Scientist: The starting design is an antibody Fv against a response regulator from Desulfobacterales, possibly just one domain of that protein.

Target: MRLNLLIVESDNFFRKNLARRLPDEKNWRVLFAGHLIEAIKIVKRENIDVVLLGLKDLKKEGLMILKEVKNIRPLTEIITINSSDQIDLSIEGMKLGAFDDFIVPFDLESLVRRIREAHQKKKRLKKQKR

Starting design: VH: EVQLQQSGAELVKPGASVKLSCTASGFTITNYYMHWVKQRPEQGLEWIGRINPSNGKTKYDPKFQGKATITADTSSNSAYLQLSSLTSEDTAVYYCSRSAQFQPPDYWGQGTLVTVSA VL: DIQMTQSPSSLSASLGGKVTITCKASQDIKELLAWYQHKPGKGPRLLIHYASRLQPGIPSRFSGSGSGRDYSFSISNLEPEDIATYYCLQDYSGYTFGGGTKLEIK

The predicted pose of the binder on its target:
Amino acid sequence: MRLNLLIVESDNFFRKNLARRLPDEKNWRVLFAGHLIEAIKIVKRENIDVVLLGLKDLKKEGLMILKEVKNIRPLTEIITINSSDQIDLSIEGMKLGAFDDFIVPFDLESLVRRIREAHQKKKRLKKQKR
Amino acid sequence: EVQLQQSGAELVKPGASVKLSCTASGFTITNYYMHWVKQRPEQGLEWIGRINPSNGKTKYDPKFQGKATITADTSSNSAYLQLSSLTSEDTAVYYCSRSAQFQPPDYWGQGTLVTVSA
Amino acid sequence: DIQMTQSPSSLSASLGGKVTITCKASQDIKELLAWYQHKPGKGPRLLIHYASRLQPGIPSRFSGSGSGRDYSFSISNLEPEDIATYYCLQDYSGYTFGGGTKLEIK
């Protein structure tokens, strides 16, 4: 029932603003990381359902985080957030197994819907594995 | 260097339509939301709506559904506001502005006066 | 729909003085509130975002504070150029301006 969401974003202002705009946080647990080492440490320690991964400032380090998260937790879903001037990173992220990609500016409601769908996909796949 | 240049004043008759323009320089509109805001004489500011120029998706305040249509043309780096079925209530100054993701509007045009007169 | 109640609607103050304007939201807006200065013939000017963060180039005599539903904006050491109408804006859910405050310098 509870969604464990990790936001990986090196821009603290963007990260806080995103977090404040997420819907009713009662059933969402939100964790934060700014870089590769911190993100991987959290993913190993916590059962993360969905990762929001900011590629705008992280760039290739963001792709490394994506790869490592999928290696450690194959059922964890990753949604990338990027700018239109770096679409090659978005394409590579989708090839590496991202659930979806968002280009700023985007509708927050669309992001929230995809987070919920990613969580549902993880729950379904975990059920099938049993 | 960031500027939003709006089209000139309009004098129009009730029942007609008008289309206002807002041309950006110093930035590319596809990286921002473009907004329109109304101010009637001696009144406050009212948000009309916004567009994401990269995909054409719009959002409107319910008061302006059916009245306002916001469009963008990425090749001219411009946003537009069309007002239909004009009445005296539409007499106002109209502003365009931009905002980044999760930010309030930061740069604004100079405003365009629309006067609806029989 | 979020309503913003701004007070006062007008006020008059002396040069070098201090004024305070308030905005109250109909619900918690998570400090997602901006303050604008608006002068006739010009577009609004963003002064403060995120309730308390000054925009680059805005003098520190402008300030903002608040949380939840209750927000304040102050100008200290008033100067003649501060004659304007001031608006709050919430952008937490949709976009709602306060009713505005006309500031006069006597």
């Amino acid at each position: 029932m509870r969604l464990n969401l990790l936001i990986v974003e090196s821009d603290n202002f963007f990260r806080k603003n995103l977090a404040r705009r997420l819907p009713d946080e009662k059933n969402w647990r939100v964790l934060f990381a700014g870089h590769l080492i911190e993100a991987i440490k959290i993913v190993k320690r916590e059962n993360i359902d969905v990762v929001l991964l900011g590629l705008k400032d992280l760039k290739k380090e963001g792709l490394m985080i994506l790869k490592e998260v999928k290696n450690i937790r194959p059922l964890t879903e990753i949604i990338t957030i990027n700018s239109s001037d770096q679409i090659d990173l978005s394409i590579e992220g989708m090839k590496l197994g991202a659930f979806d990609d968002f280009i700023v500016p985007f509708d927050l409601e669309s992001l929230v819907r995809r987070i919920r769908e990613a969580h549902q996909k993880k729950k379904r796949l975990k059920k099938q594995k049993r | 260097e960031v500027q939003l240049q709006q089209s000139g004043a309009e004098l129009v008759k009730p029942g007609a339509s008008v289309k206002l323009s807002c041309t950006a320089s110093g930035f590319t509109i596809t990286n921002y939301y473009m907004h329109w805001v109304k101010q009637r004489p001696e009144q406050g500011l009212e948000w009309i709506g916004r567009i994401n120029p990269s995909n054409g998706k719009t959002k409107y305040d319910p008061k302006f559904q059916g009245k306002a249509t916001i469009t963008a043309d990425t090749s001219s780096n411009s946003a537009y506001l069309q007002l239909s079925s004009l009445t005296s209530e539409d007499t106002a100054v109209y502003y365009c502005s931009r905002s980044a993701q999760f930010q309030p509007p930061d740069y604004w045009g100079q405003g365009t006066l629309v006067t609806v007169s029989a | 729909d979020i309503q913003m109640t701004q007070s006062p609607s007008s006020l008059s103050a002396s040069l070098g003085g201090k004024v305070t304007i308030t905005c109250k939201a109909s619900q918690d807006i998570k400090e997602l509130l901006a303050w604008y200065q608006h002068k006739p013939g010009k577009g609004p000017r963003l002064l403060i975002h995120y309730a308390s963060r000054l925009q680059p180039g805005i003098p520190s005599r402008f300030s903002g504070s608040g949380s939840g539903r209750d927000y304040s904006f102050s100008i200290s050491n008033l100067e003649p150029e501060d004659i304007a109408t001031y608006y709050c804006l919430q952008d937490y859910s949709g976009y709602t301006f306060g009713g505005g405050t006309k500031l006069e310098i006597k």

How does it sit?

Colleague: Every structure and binding effect here is computed, and none is measured. Numbering runs sequentially along each chain, with H: for heavy, L: for light and no prefix for the target.

The heavy chain meets the target's loops. H:N31 hydrogen-bonds to S84, H:Y33 and H:N52 bond to the backbone at F106 and P105, and H:K57 pairs with D107. In CDR-H3, H:Q101 and H:F102 lie between the V104–F106 loop and the helix carrying F14. The light chain covers that helix from F13 to R21.

Scientist: Suppose H:Q101R were present. Would the antibody become a poorer binder?

Colleague: Yes, it is predicted to be far poorer. The glutamine rests against F14, V104, P105 and F106 and hydrogen-bonds to the F106 backbone. The arginine variant has no reliable pose, so its contacts are unknown. A long, charged side chain probably fits badly in these mostly nonpolar surroundings.

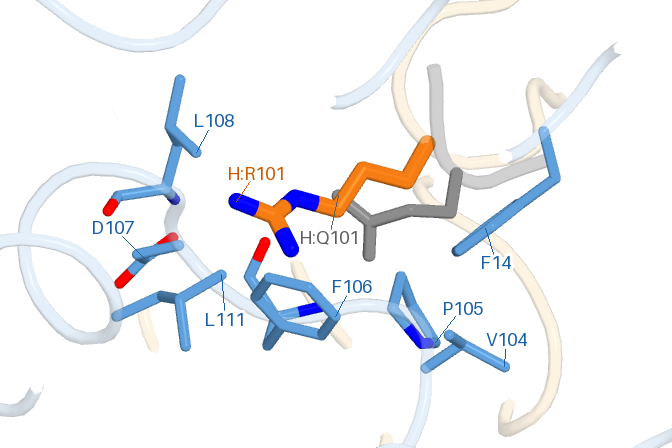
H:Q101R overlaid on the earlier pose near F14, V104, P105 and F106, with the old side chain gray, the new one orange and target residues blue. The close-ups each come from a single predicted structure, whose polar contacts are dashed; the text follows the consensus of the predictions, so the two can differ.

Scientist: Does H:N31I hurt binding?

Colleague: No, predicted binding is essentially unchanged. This CDR-H1 swap gives up the hydrogen bond to S84, and isoleucine only grazes S84, V104 and P105. That bond seems dispensable, and the start remains the incumbent.

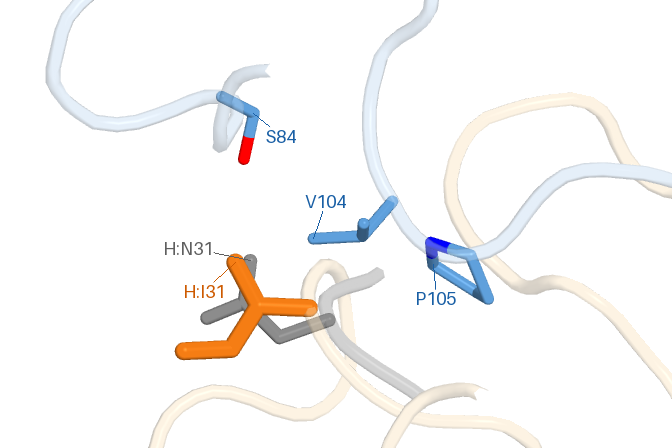
H:N31I beside S84, V104 and P105.

Scientist: If the incumbent acquired H:F102Y, which way would binding move?

Colleague: Sharply downward, by prediction. The phenylalanine nestles among F14, N17, L18, R21, F106 and L108, while its backbone bonds to N17 and R21. With tyrosine, no convincing pose emerges. The added hydroxyl may find neither room nor a partner in this largely greasy pocket.

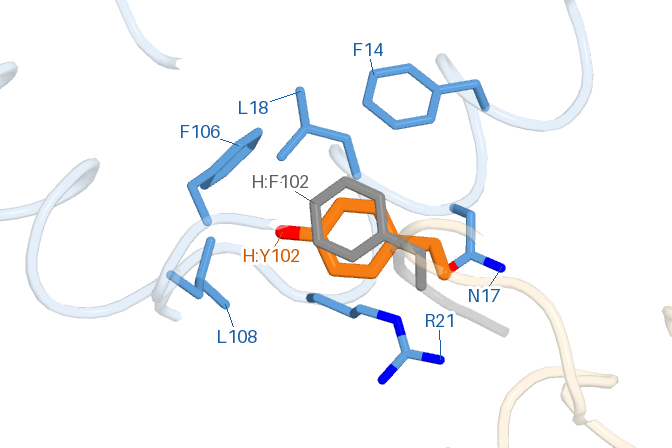
H:F102Y with F14, N17, L18, R21, F106 and L108.

Scientist: How does L:D91W alter recognition of the target?

Colleague: Predicted recognition becomes much worse. This CDR-L3 aspartate holds R21 through both a salt bridge and a backbone hydrogen bond. Tryptophan removes the charge and adds bulk, and either could explain why the variant has no dependable pose.

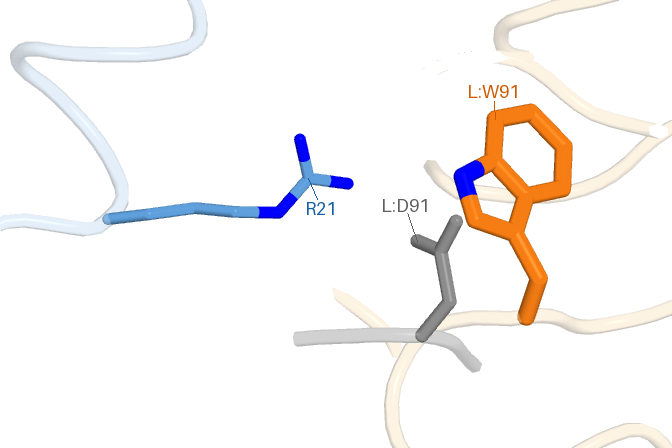
L:D91W next to R21.

Scientist: Suppose L:H49F/L:D91Y were present. Would that make a poorer binder?

Colleague: Yes, a poorer one in the prediction. The antibody adopts a different pose, in which L:Y91 has no lasting target contact. Framework position L:49 has none before or after. Losing the hold on R21 is the likely cause, as with tryptophan, but the two swaps cannot be separated.

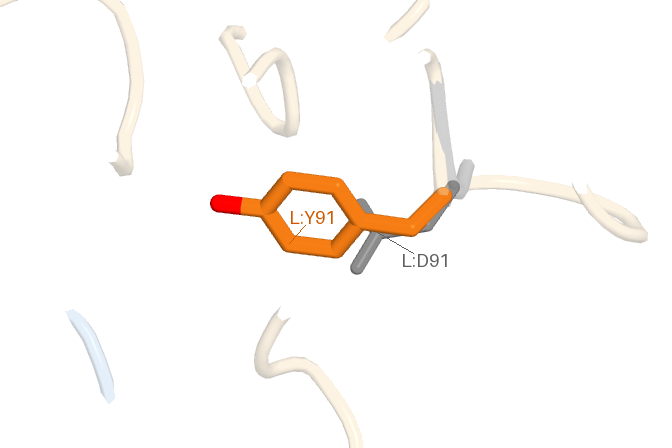
L:D91Y with the old binder overlaid on the new pose, and no target residue near enough to draw.

Scientist: Does H:F102I hurt binding?

Colleague: No, computed binding stays about level. Isoleucine keeps F14, N17, L18, R21 and both backbone bonds, though it no longer reaches F106 or L108, and H:Q101 loses touch with F14. The pocket apparently accepts a nonpolar side chain without a ring. The incumbent keeps its phenylalanine.

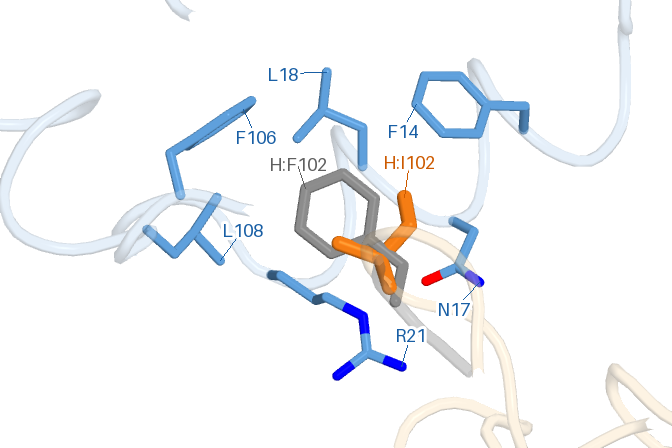
H:F102I among F14, N17, L18, R21, F106 and L108.

Scientist: With L:Y50L added to the incumbent, where would binding go?

Colleague: Upward, the prediction says, and this variant becomes the incumbent. The CDR-L2 tyrosine lies against F13, N17 and R20, whereas leucine keeps only F13. L:L32 gains contact with R20, and H:F102 loses its backbone bond to N17. The smaller side chain may let its neighbours settle against the helix, though the contacts alone don't explain the gain.

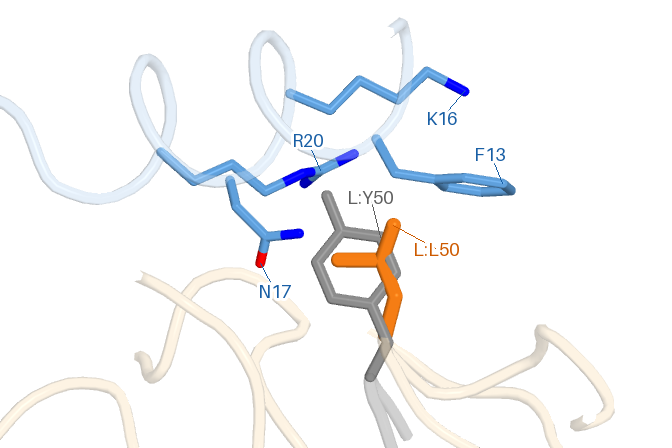
L:Y50L alongside F13, K16, N17 and R20.

Scientist: What does H:Q101S do to recognition?

Colleague: It worsens it, as modelled. Serine touches only P105, giving up F14, V104, F106 and the bond to the F106 backbone. H:Y33 gains a hydrogen bond to D107 and H:R50 a salt bridge to it, evidently without making up the loss. Taken with arginine, this suggests the site needs glutamine's reach and neutral, polar tip.

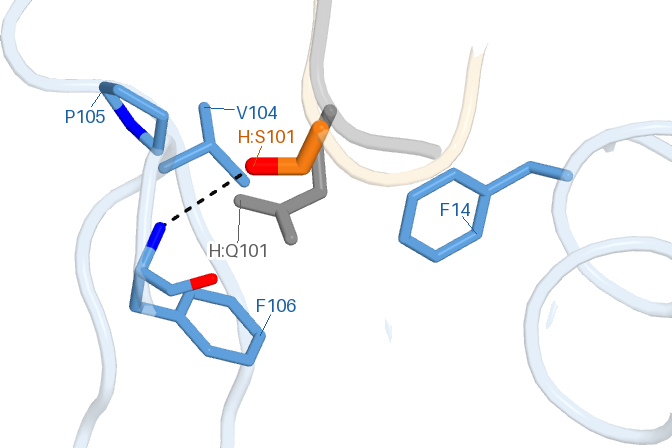
H:Q101S with F14, V104, P105 and F106.

Scientist: Suppose the incumbent carried H:Y33F. Would it bind more poorly?

Colleague: No, it is expected to bind better, and the swap is carried forward. The CDR-H1 ring stays on P105 but loses its hydrogen bond to the F106 backbone, while L:K30 gains contact with R20. Burying a hydroxyl costs its bonds to water, and perhaps this one never repays that cost.

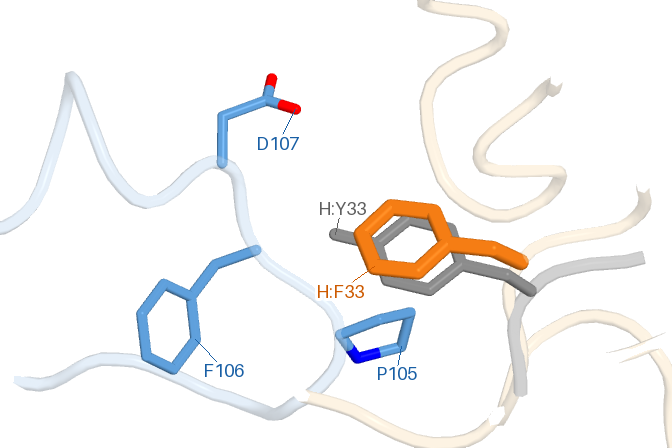
H:Y33F near P105, F106 and D107.

Scientist: Does H:N31S/H:K57W hurt binding?

Colleague: No, the prediction hardly moves. Serine only brushes S84 and P105, in place of the hydrogen bond to S84. In CDR-H2, tryptophan leans on D107 where lysine forms a salt bridge. Neither polar link looks essential, although opposing effects could cancel. Neither swap is kept.

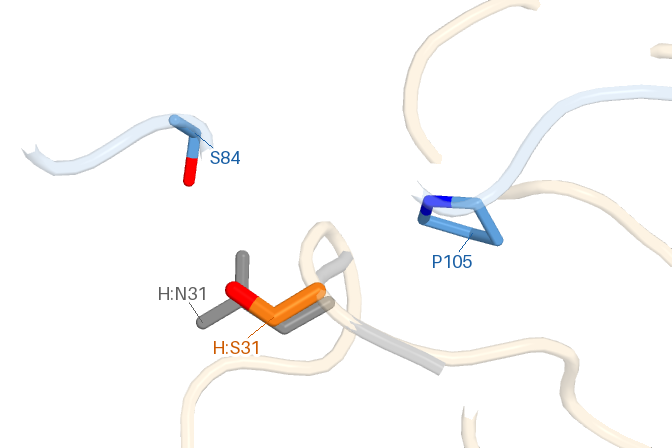
H:N31S beside S84 and P105.

Scientist: If the incumbent took on L:Y92S, which direction would binding move?

Colleague: Probably nowhere, as the prediction stays flat. The CDR-L3 tyrosine only skims R20 and R21, and serine makes no persistent contact. A salt bridge between L:K30 and D24 also disappears. The ring seems to contribute little, and the incumbent stands.

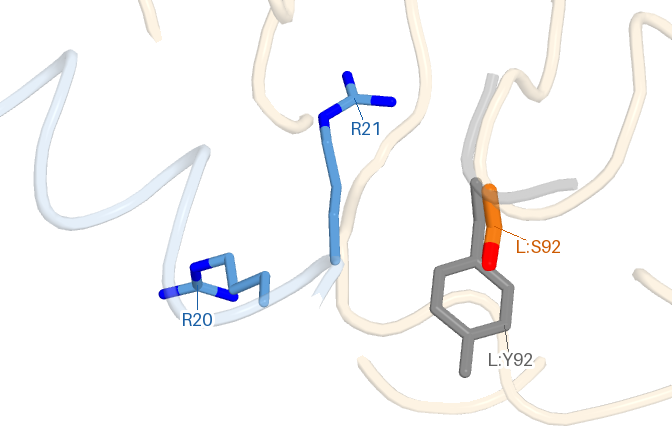
L:Y92S near R20 and R21.

Scientist: How does H:N31K/L:S93K change recognition?

Colleague: Predicted recognition improves, and both swaps join the incumbent. H:K31 trades the hydrogen bond to S84 for a salt bridge with D85, a pairing that neither isoleucine nor serine can offer. Position L:93 has no stable target contact as serine or lysine. The new bridge is a plausible explanation, but neither swap appears alone, so the credit stays with the pair.

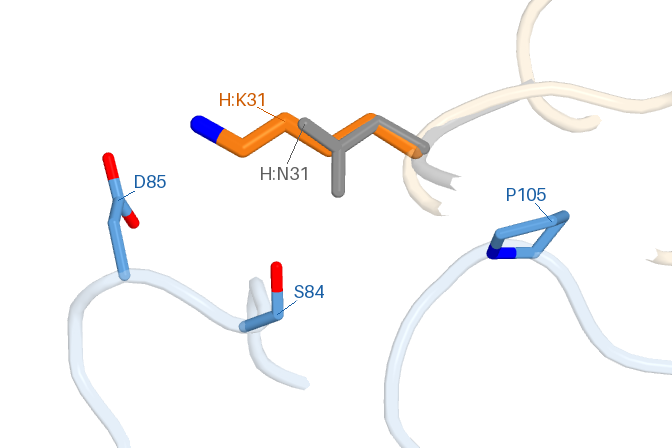
H:N31K with S84, D85 and P105.

Scientist: Suppose L:L32K were present. Would the antibody be a poorer binder?

Colleague: Yes, far poorer by prediction. The CDR-L1 leucine lies against R20 and R21. Lysine gains a hydrogen bond to N17 but puts a positive charge close to R21. H:F102 loses its backbone bond to R21 and its contact with L108, and the L:K30 bridge to D24 breaks. Repulsion probably unsettles this whole patch.

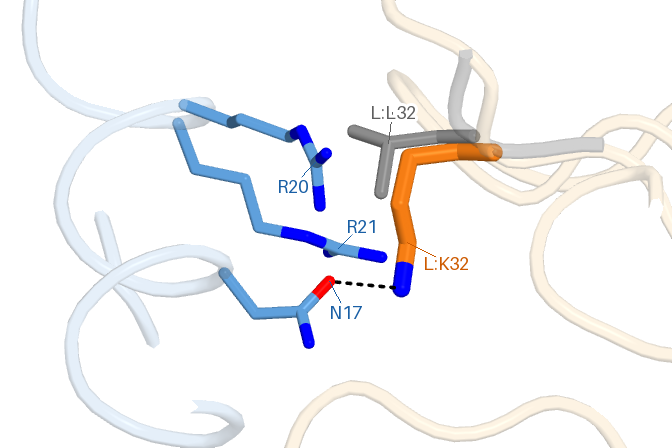
L:L32K among N17, R20 and R21.

Scientist: Does H:F102H hurt binding?

Colleague: Yes, it hurts predicted binding. Histidine keeps F14, N17, L18, R21 and the backbone bond to R21, and regains the one to N17, but it misses F106 and L108. Isoleucine misses those too, at no evident cost in the starting design, so polarity is the likelier problem. That would also fit the tyrosine result.

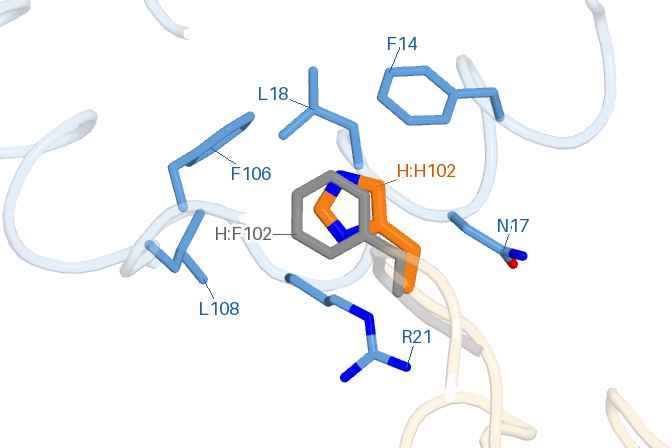
H:F102H with F14, N17, L18, R21, F106 and L108.

Scientist: Which design comes out best overall?

Colleague: The one carrying H:N31K/H:Y33F/L:Y50L/L:S93K. It is predicted to bind far better than the start, and its modelled interface is confident.

Final design: VH: EVQLQQSGAELVKPGASVKLSCTASGFTITKYFMHWVKQRPEQGLEWIGRINPSNGKTKYDPKFQGKATITADTSSNSAYLQLSSLTSEDTAVYYCSRSAQFQPPDYWGQGTLVTVSA VL: DIQMTQSPSSLSASLGGKVTITCKASQDIKELLAWYQHKPGKGPRLLIHLASRLQPGIPSRFSGSGSGRDYSFSISNLEPEDIATYYCLQDYKGYTFGGGTKLEIK

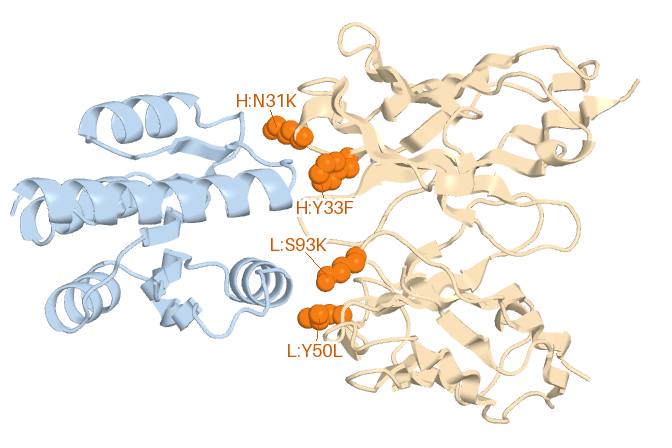
The whole final complex, with the target pale blue, the binder pale orange and side chains that differ from the start as orange spheres.

Scientist: So what does this target want from a binder?

Colleague: The predictions favor a close-fitting CDR-H3. That means glutamine at H:101, bonding to the F106 backbone, and a nonpolar side chain at H:102, phenylalanine or isoleucine, in the pocket by F14 and L18. Around R21, they favor aspartate at L:91 for the charge and leucine at L:32 for packing. They prefer phenylalanine at H:33 against P105 and leucine at L:50 against F13, in each case over tyrosine.

Around that core, the final model matches opposite charges: H:K31 with D85, H:R50 with D107, H:K59 with E109, L:K30 with D24 and L:E31 with R20. Their individual worth is uncertain, and H:31, H:57 and L:92 appear tolerant of change.

The predictions argue against arginine or serine at H:101, polar rings at H:102, bulky aromatics at L:91, and a positive charge at L:32, next to R21.